Shaping a minibinder against a CBM1 domain-containing protein

Our target is a CBM1 domain-containing protein from leotiomyceta: MPFSRQILSALAAAAITAVEGAMGPAFSTGPVATNSFIREASSTLILPKAPSGSSGDASLWVGMGTSNGDLIQSIADNWSSENWSIFAYTLVSTGPNSQMPVQSDSTTAYPGDQITMHYKFDDSTGNYTQYVSINGKLVHTLSTSSGRAQGFGSAVECGETNCGTMPAHKWINTTIIMDKADPNYINTLGKGPSVTGEMVTNDGGKTWTVDTIDIPGYDFSTGKIVTGTTGAKTKAATMASTAQASAATSSPSSSGGATASHWAQCGGIGYSGPTTCESPYKCTYANDYYSQCL

We start from this 80-residue minibinder: MEEVTVEEITISPYPLFGGKLYRIILRVRRGNKTRFLTLFIEKKDMEKVDFTDAESVAEALLEFQGEIIEEFFEDFMKEN

The two are predicted to dock like this:
Amino acid sequence: MPFSRQILSALAAAAITAVEGAMGPAFSTGPVATNSFIREASSTLILPKAPSGSSGDASLWVGMGTSNGDLIQSIADNWSSENWSIFAYTLVSTGPNSQMPVQSDSTTAYPGDQITMHYKFDDSTGNYTQYVSINGKLVHTLSTSSGRAQGFGSAVECGETNCGTMPAHKWINTTIIMDKADPNYINTLGKGPSVTGEMVTNDGGKTWTVDTIDIPGYDFSTGKIVTGTTGAKTKAATMASTAQASAATSSPSSSGGATASHWAQCGGIGYSGPTTCESPYKCTYANDYYSQCL
Amino acid sequence: MEEVTVEEITISPYPLFGGKLYRIILRVRRGNKTRFLTLFIEKKDMEKVDFTDAESVAEALLEFQGEIIEEFFEDFMKEN
């Protein structure tokens, strides 16, 4: 009874969901040099109109892939709606080869809104914290232990089928900050068809920026970009990208008596922050590694 | 029972790291417990795999990520 034959049989019995046409064109970077990692990354999505002809679950995000295989990603999600659901999301490492999904609660956002997705490493905890803002107002945070980020990129994703056509859209004010300078990071850049954006550094590869990433429209049913369709130009207010910071951040160094705010982590294996939610919220079990004040 | 079953394998392009990877998520059940394993395989290593054929996918997963998968199954089978 070979263990590998037993595993083969289990895998071969699985339902397969393969979504090869489910990813549109991307702006993709990484891996960073082996002696460094991404300490901080941020970008602002100008929300397009909802996908046309869609009954599926489509999403736009920027994310970081990490050394333990996690994906740190705040998500703009659309499912059978004219509007978007905005939340933070991470696959959390629970061991060398295991992960559990966690996410914040969500907030509705509308076409034309500016969604800032901001990820920051905290040396004192070893966690990344996601800070998600809508039009400069912080709406969600999520702090998770995910190892060290090695790559950053955008995504146009259909979670199942029937996602229709995602309109063209923009990511503005993209910033990627390394632990140690990586002057060769430009060589890791991959752009999908008709994706534009000039990634530059002025400090020898410690900080990389892209003023604007343009993502073309994408027809999930044909797997082809849509030329000539662009979202309305926006008067991008650069001041929307300066705000963050005042969020209730989970910290493992909490000494008790503190409460976790609405939406914050309040429990789970490996969590060491506050376990009591501010009134009237209750610490609500999501999985063995994550509970949240709801 | 102590059997471990794989309920679903989700395969999708992964847009990070130059766009060269598939992300593959296994939903694995043992009794009343569910765990997820996330794997990354280069697209070039999957180019001849028929994604509609579960045995073809399973063989490729074990060929390229077998050590990780075996360790995950061993660890999950030991949980209580």
């Amino acid at each position: 009874m070979p263990f590998s034959r037993q595993i083969l049989s289990a895998l071969a019995a699985a339902a397969i969901t393969a979504v090869e046409g489910a990813m549109g064109p991307a702006f993709s970077t990484g891996p960073v040099a082996t002696n460094s990692f991404i300490r901080e990354a941020s970008s602002t999505l100008i929300l397009p109109k909802a996908p046309s002809g869609s009954s599926g679950d489509a999403s736009l995000w920027v994310g970081m892939g990490t050394s333990n295989g996690d994906l740190i990603q705040s998500i703009a999600d659309n499912w059978s709606s004219e509007n978007w659901s905005i939340f933070a999301y991470t696959l959390v490492s629970t061991g060398p080869n295991s992960q559990m999904p966690v996410q914040s609660d969500s907030t509705t956002a509308y076409p034309g809104d500016q969604i800032t997705m901001h990820y920051k490493f905290d040396d004192s905890t070893g966690n990344y914290t996601q800070y998600v803002s809508i039009n400069g107002k912080l709406v969600h945070t999520l702090s998770t232990s995910s190892g060290r980020a090695q790559g950053f990129g955008s995504a146009v994703e259909c979670g199942e089928t029937n996602c229709g056509t995602m309109p063209a859209h923009k990511w503005i004010n993209t910033t990627i900050i390394m632990d140690k300078a990586d002057p060769n990071y430009i060589n890791t850049l991959g752009k999908g068809p008709s994706v534009t954006g000039e990634m530059v550094t002025n400090d020898g590869g410690k900080t990389w920026t892209v003023d604007t990433i343009d993502i073309p429209g994408y027809d999930f049913s044909t797997g082809k970009i849509v030329t000539g369709t662009t979202g309305a130009k926006t008067k991008a207010a650069t001041m929307a990208s300066t705000a963050q910071a005042s969020a209730a951040t989970s910290s493992p160094s909490s000494s008790g008596g503190a409460t976790a705010s609405h939406w914050a982590q309040c429990g789970g294996i490996g969590y060491s922050g506050p376990t009591t939610c501010e009134s009237p919220y209750k610490c609500t079990y999501a999985n063995d590694y994550y509970s949240q004040c709801l | 029972m102590e059997e471990v079953t794989v309920e679903e394998i989700t395969i999708s392009p992964y847009p990070l790291f130059g766009g060269k990877l598939y992300r593959i998520i296994l939903r694995v059940r043992r009794g009343n417990k569910t765990r997820f394993l996330t794997l990354f395989i280069e697209k070039k290593d999957m180019e001849k795999v028929d994604f509609t054929d579960a045995e073809s996918v399973a063989e490729a997963l074990l060929e390229f990520q077998g050590e990780i998968i075996e360790e995950f199954f061993e660890d999950f089978m030991k949980e209580n």

The binder's first strand pairs with the target's backbone from A15 to V19, its helix lies against the greasy target stretch from F3 to A12, and a loop reaches a glycine-rich surface around target G63 and G153. Every structure and binding verdict here comes from computation rather than experiment. Each mutant is compared with the parent, the best design so far, and replacements are always in the binder.

We begin with R23->E and F73->Q, under which predicted affinity goes down. In the parent, R23 forms a salt bridge with target E157, and F73 rests on target I7 and A10. Like charges could repel and a hydrophobic contact could be lost, but the mutant has no reliable pose to check.

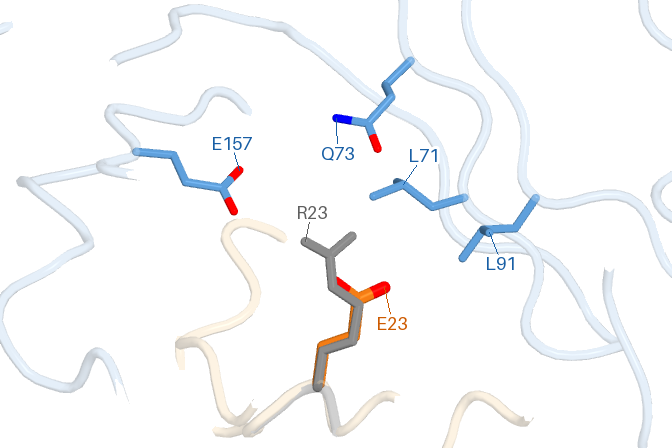
R23->E, laid onto the parent's pose near target L71, Q73, L91 and E157, with the old side chain gray, the new one orange and target residues blue. In every panel, a dashed line is a polar contact in that particular model; the text follows the consensus of the predictions, so the two can differ.

Engineered into the parent, A58->H and E71->Q loosen predicted binding. A58 sits against target L11 and A12, while E71 hydrogen-bonds to target N97. Histidine may be too bulky and polar for the alanine's place, though the model cannot place this mutant with confidence.

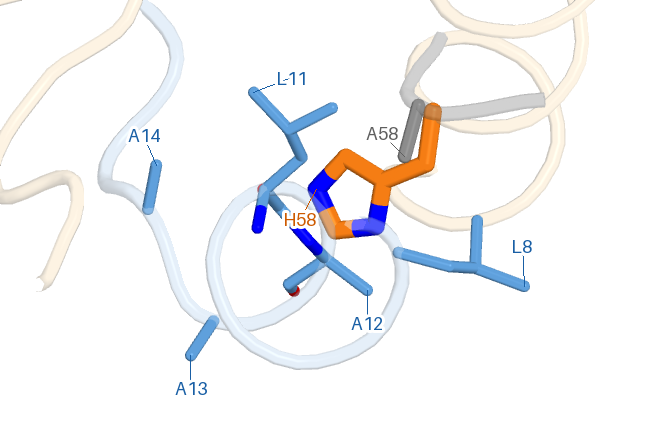
A58->H, overlaid on the parent's pose beside target L8, L11, A12 and A14.

Against the target, the F17->H, F51->E mutant is predicted to perform worse than the parent. In the loop, F17 covers target G30, P31, G65, Q150 and G151; elsewhere, F51 touches target A18. No dependable pose emerges, and either polar substitute could be responsible.

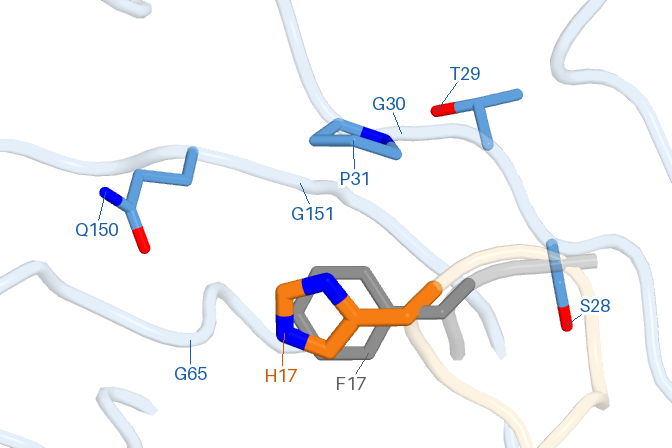
F17->H, with target G30, P31, G65, Q150 and G151.

With E8->D and E59->Q, the binder is expected to engage the target about as strongly as the parent. The shorter aspartate gives up E8's hydrogen bond to target T17 and only brushes target A14 and A15. Position 59 grazes target L8 either way. That hydrogen bond seems dispensable here.

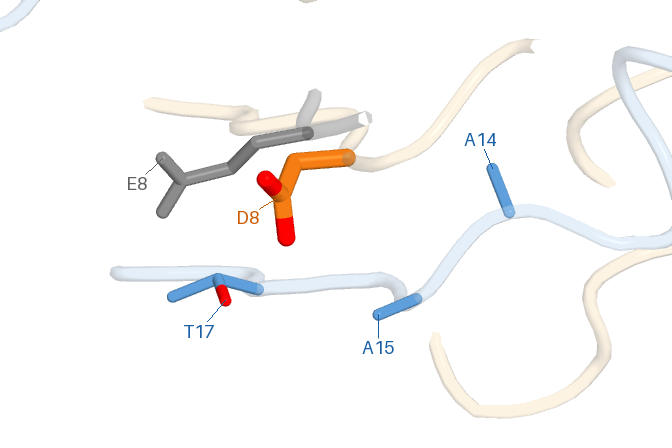
E8->D, beside target A14, A15 and T17.

Under V6->Q and L62->A, computed affinity falls. V6, on the first strand, and L62, on the helix, both meet target L11, with V6 also touching target A10 and A14, and L62 target L8. The mutant's pose is uncertain, but both replacements plausibly weaken the hydrophobic cover around that leucine.

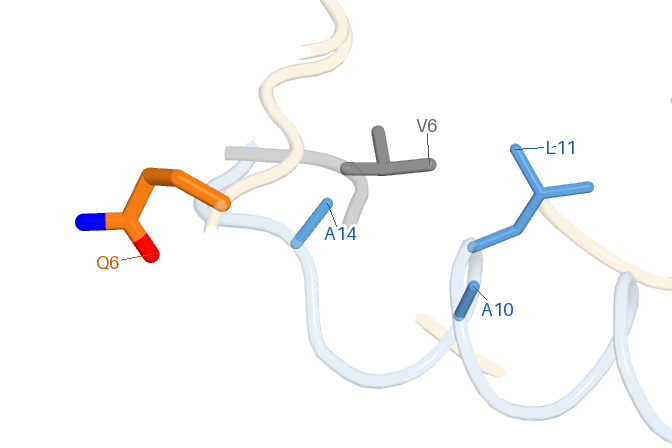
V6->Q, placed on the parent's pose with target A10, L11 and A14.

Introducing L16->F and D75->E tightens predicted binding. Leucine 16 lies on target G63, M64, F152 and G153; phenylalanine keeps those and adds target W61, G65, L71 and G151. Glycines leave backbone exposed, which suits a flat ring. On the helix, E75 reaches target H262 and W263, where aspartate had no stable contact. The pose also shifts, bringing binder F17 and L21 onto target Y289 and taking binder Y14 off target L71, so we cannot divide the credit. This mutant becomes the parent.

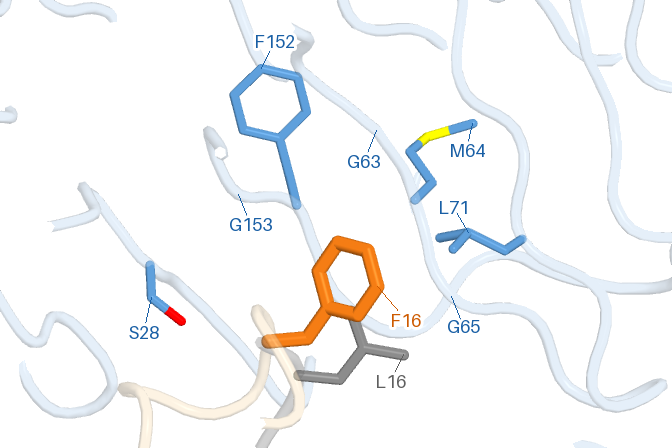
L16->F, with the old binder laid onto the new pose near target G63, M64, G65, L71, F152 and G153.

The I68->F mutant is predicted to outperform its parent. Oddly, isoleucine on the helix touches target A286 and L294, whereas phenylalanine holds no steady contact. Elsewhere, binder F73 gains target A10, and binder F17 trades target Y289 for G151. The contacts don't really explain the gain. We carry F68 forward.

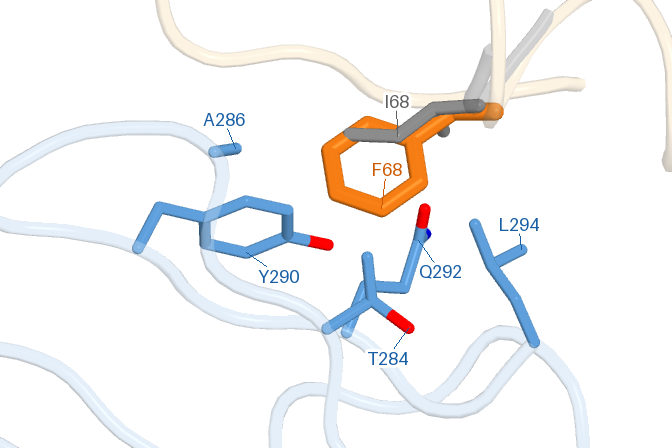
I68->F, with target T284, A286, Y290, Q292 and L294.

With R35->H and A54->F, the binder is modelled to engage the target less strongly than the parent. On the third strand, histidine stacks against and hydrogen-bonds to target W263, which arginine only skims. On the helix, phenylalanine keeps A54's contact with target I16 but loses target A12. The ring may be too large there, although the pair leaves that unproven.

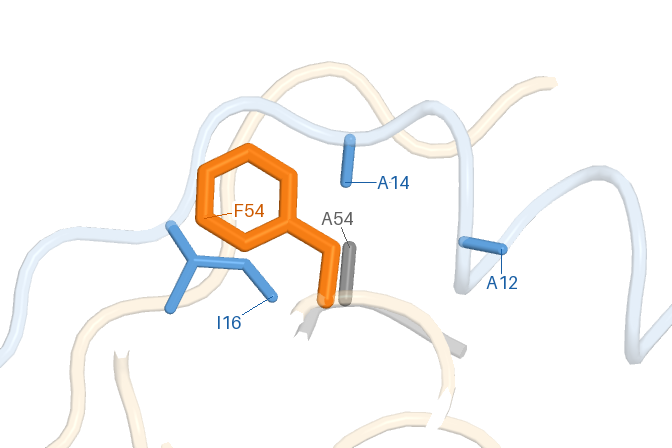
A54->F, beside target A12, A14 and I16.

Under A54->S alone, predicted affinity drops sharply. Serine still touches target A12 and I16, and even hydrogen-bonds to the A12 backbone, while binder I11 loses target A18. A hydroxyl may be costly to bury here. Both results at position 54 suggest a place for something small and nonpolar.

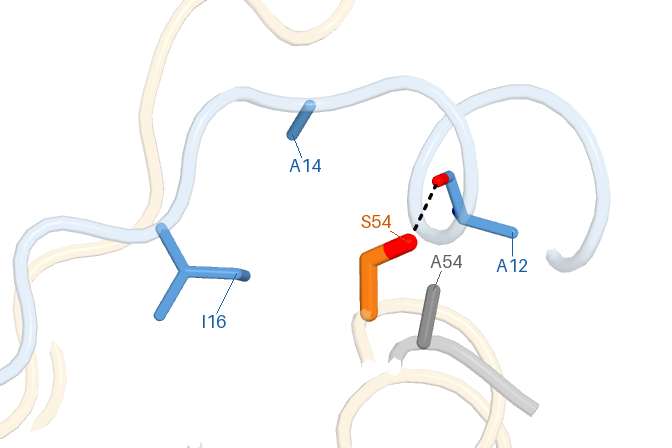
A54->S, beside target A12, A14 and I16.

Built into the parent, F16->L and L21->V greatly loosen predicted binding, and no trustworthy pose remains. L21, on the second strand, has no lasting target contact in this parent, whereas F16 spreads across the glycine-rich surface. Losing the ring is the likelier cause, though valine could disturb the binder itself.

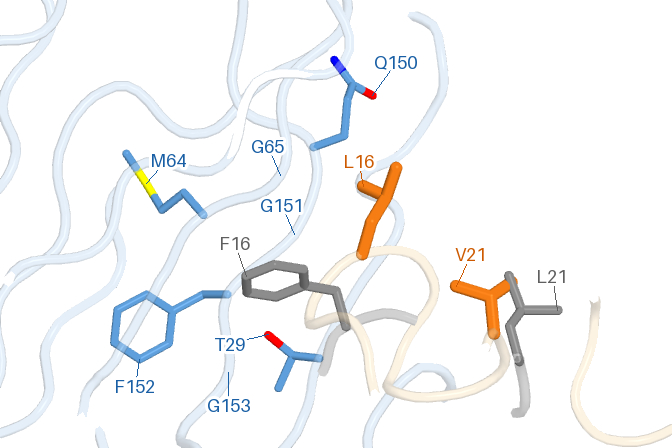
F16->L and L21->V, with target M64, G65, G151, F152 and G153.

The F51->Y mutant is expected to perform worse than the parent. Both loop residues rest on target A18, so the contacts offer no explanation. Perhaps the added hydroxyl sheds water without finding a partner.

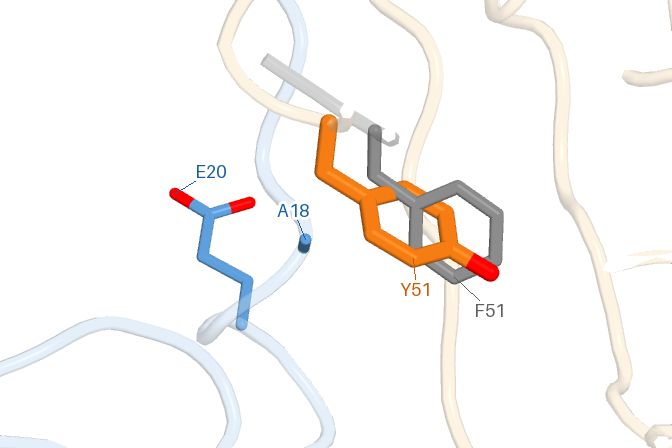
F51->Y, near target A18 and E20.

With E8->M and F68->S, the binder is predicted to engage the target far less strongly, and its pose becomes unreliable. Methionine cannot make E8's hydrogen bond to target T17, but aspartate dropped that bond without evident cost. Suspicion therefore leans toward losing the bulk of F68, despite its lack of steady target contacts.

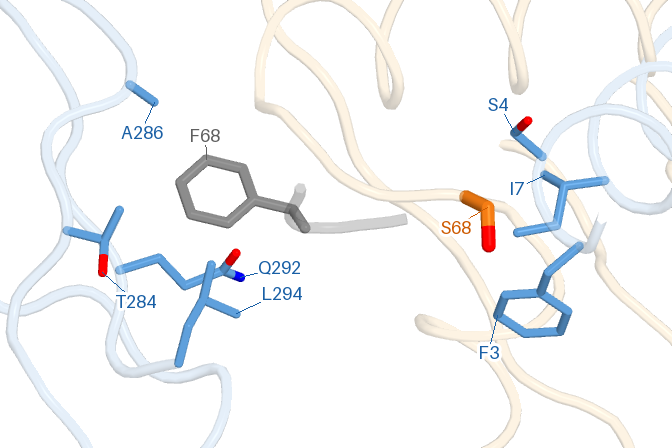
F68->S, laid onto the parent's pose with target T284, A286, Q292 and L294.

Under R23->T and E42->L, predicted affinity goes up. In this parent R23 no longer pairs with target E157 and merely grazes target Q99; threonine makes no stable contact. On the third strand, leucine settles against target Y289, where glutamate held nothing. Binder F17 regains that tyrosine too, and F68 meets target T284. Hydrophobic packing on the tyrosine is a plausible reason, though neither replacement is tested alone. Both go into the new parent.

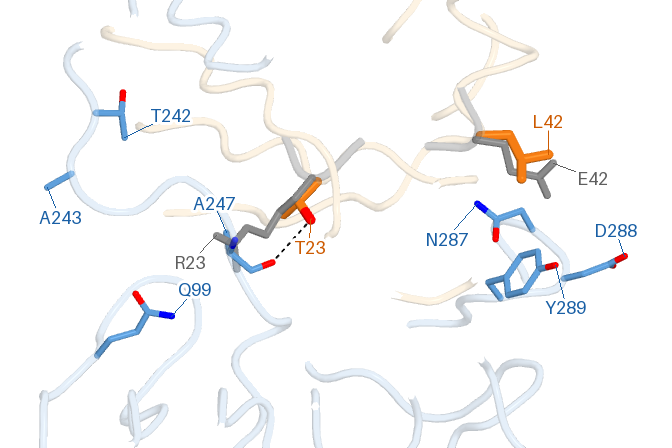
E42->L and R23->T, with target Q99, N287, D288 and Y289.

Added to this parent, I41->V and E74->K leave predicted binding about the same. Strand position 41 only brushes target N287 with either residue. Helix position 74 stays against target F3 despite the charge reversal, presumably because both side chains offer a carbon stem.

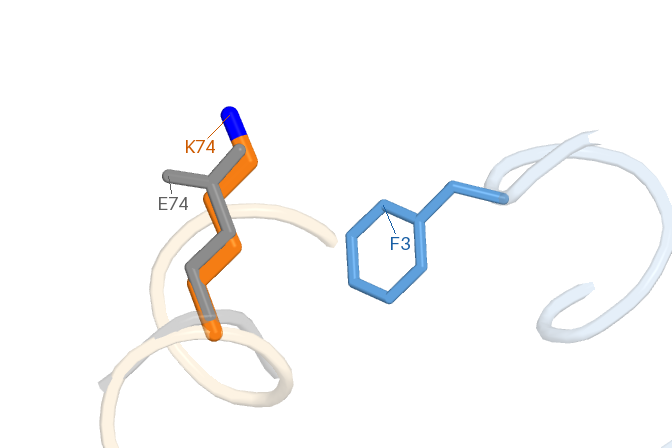
E74->K, beside target F3.

Against the target, the E8->T, P15->L mutant is predicted to do far worse than the parent. E8 hydrogen-bonds to target T17, while P15 touches target W61 and makes a backbone hydrogen bond to target S28. Proline may hold the loop in shape for F16 and F17, but with paired replacements and no credible pose, that remains an inference.

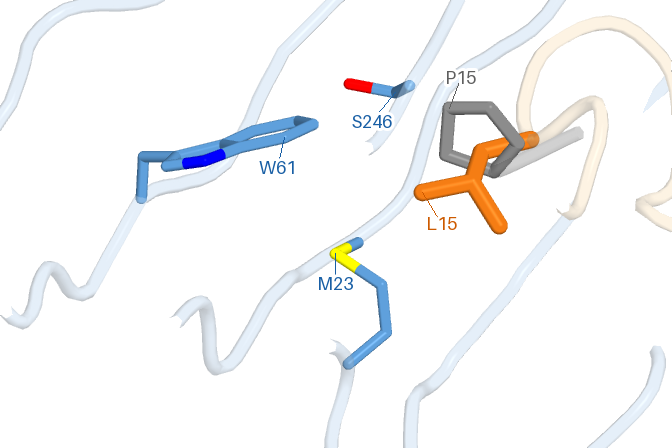
P15->L, set on the parent's pose near target M23, W61 and S246.

With F17->Y and E74->K, the binder is expected to engage the target about as strongly as the parent. Tyrosine keeps the backbone pairing with target T29 and the packing on target G30, P31, Q150 and Y289, losing G151 but hydrogen-bonding to Q150. Lysine again lies on target F3. The parent stays.

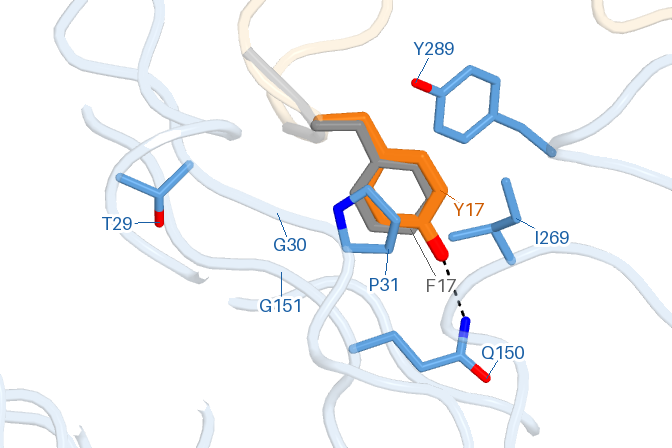
F17->Y, with target T29, G30, P31, Q150, G151 and Y289.

The best design, then, carries L16->F, R23->T, E42->L, I68->F and D75->E. It is predicted to bind far better than the start, with a confidently modelled interface in which F68 now packs against target T284, A286, Q292 and L294.

Here is its sequence: MEEVTVEEITISPYPFFGGKLYTIILRVRRGNKTRFLTLFILKKDMEKVDFTDAESVAEALLEFQGEFIEEFFEEFMKEN

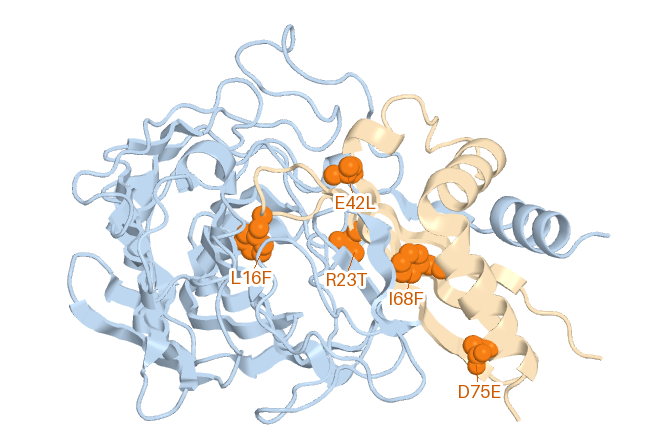
The final complex, with the target pale blue, the binder pale orange and side chains that differ from the start as orange spheres.

So what does this target want? The predictions favor a binder strand paired with target A15 to V19, flanked by nonpolar side chains: V6, I9, A58 and L62 around target L11, F73 on target I7 and A10, alanine at 54, and phenylalanine at 51. In the loop they favor proline at 15, phenylalanine at 16 over the target's glycines, and phenylalanine or tyrosine at 17. They also favor phenylalanine at 68, leucine at 42 against target Y289, and glutamate at 75 by target W263, although much of this evidence comes from paired replacements.

Binder position 74 appears to accept either charge, and the starting salt bridge from position 23 is not needed in the final pose. The clearest things to avoid are hydroxyls at binder positions 54 and 51, and probably smaller side chains at 16 and 68. On this surface, the predictions favor well-fitted nonpolar packing over an extra hydrogen bond.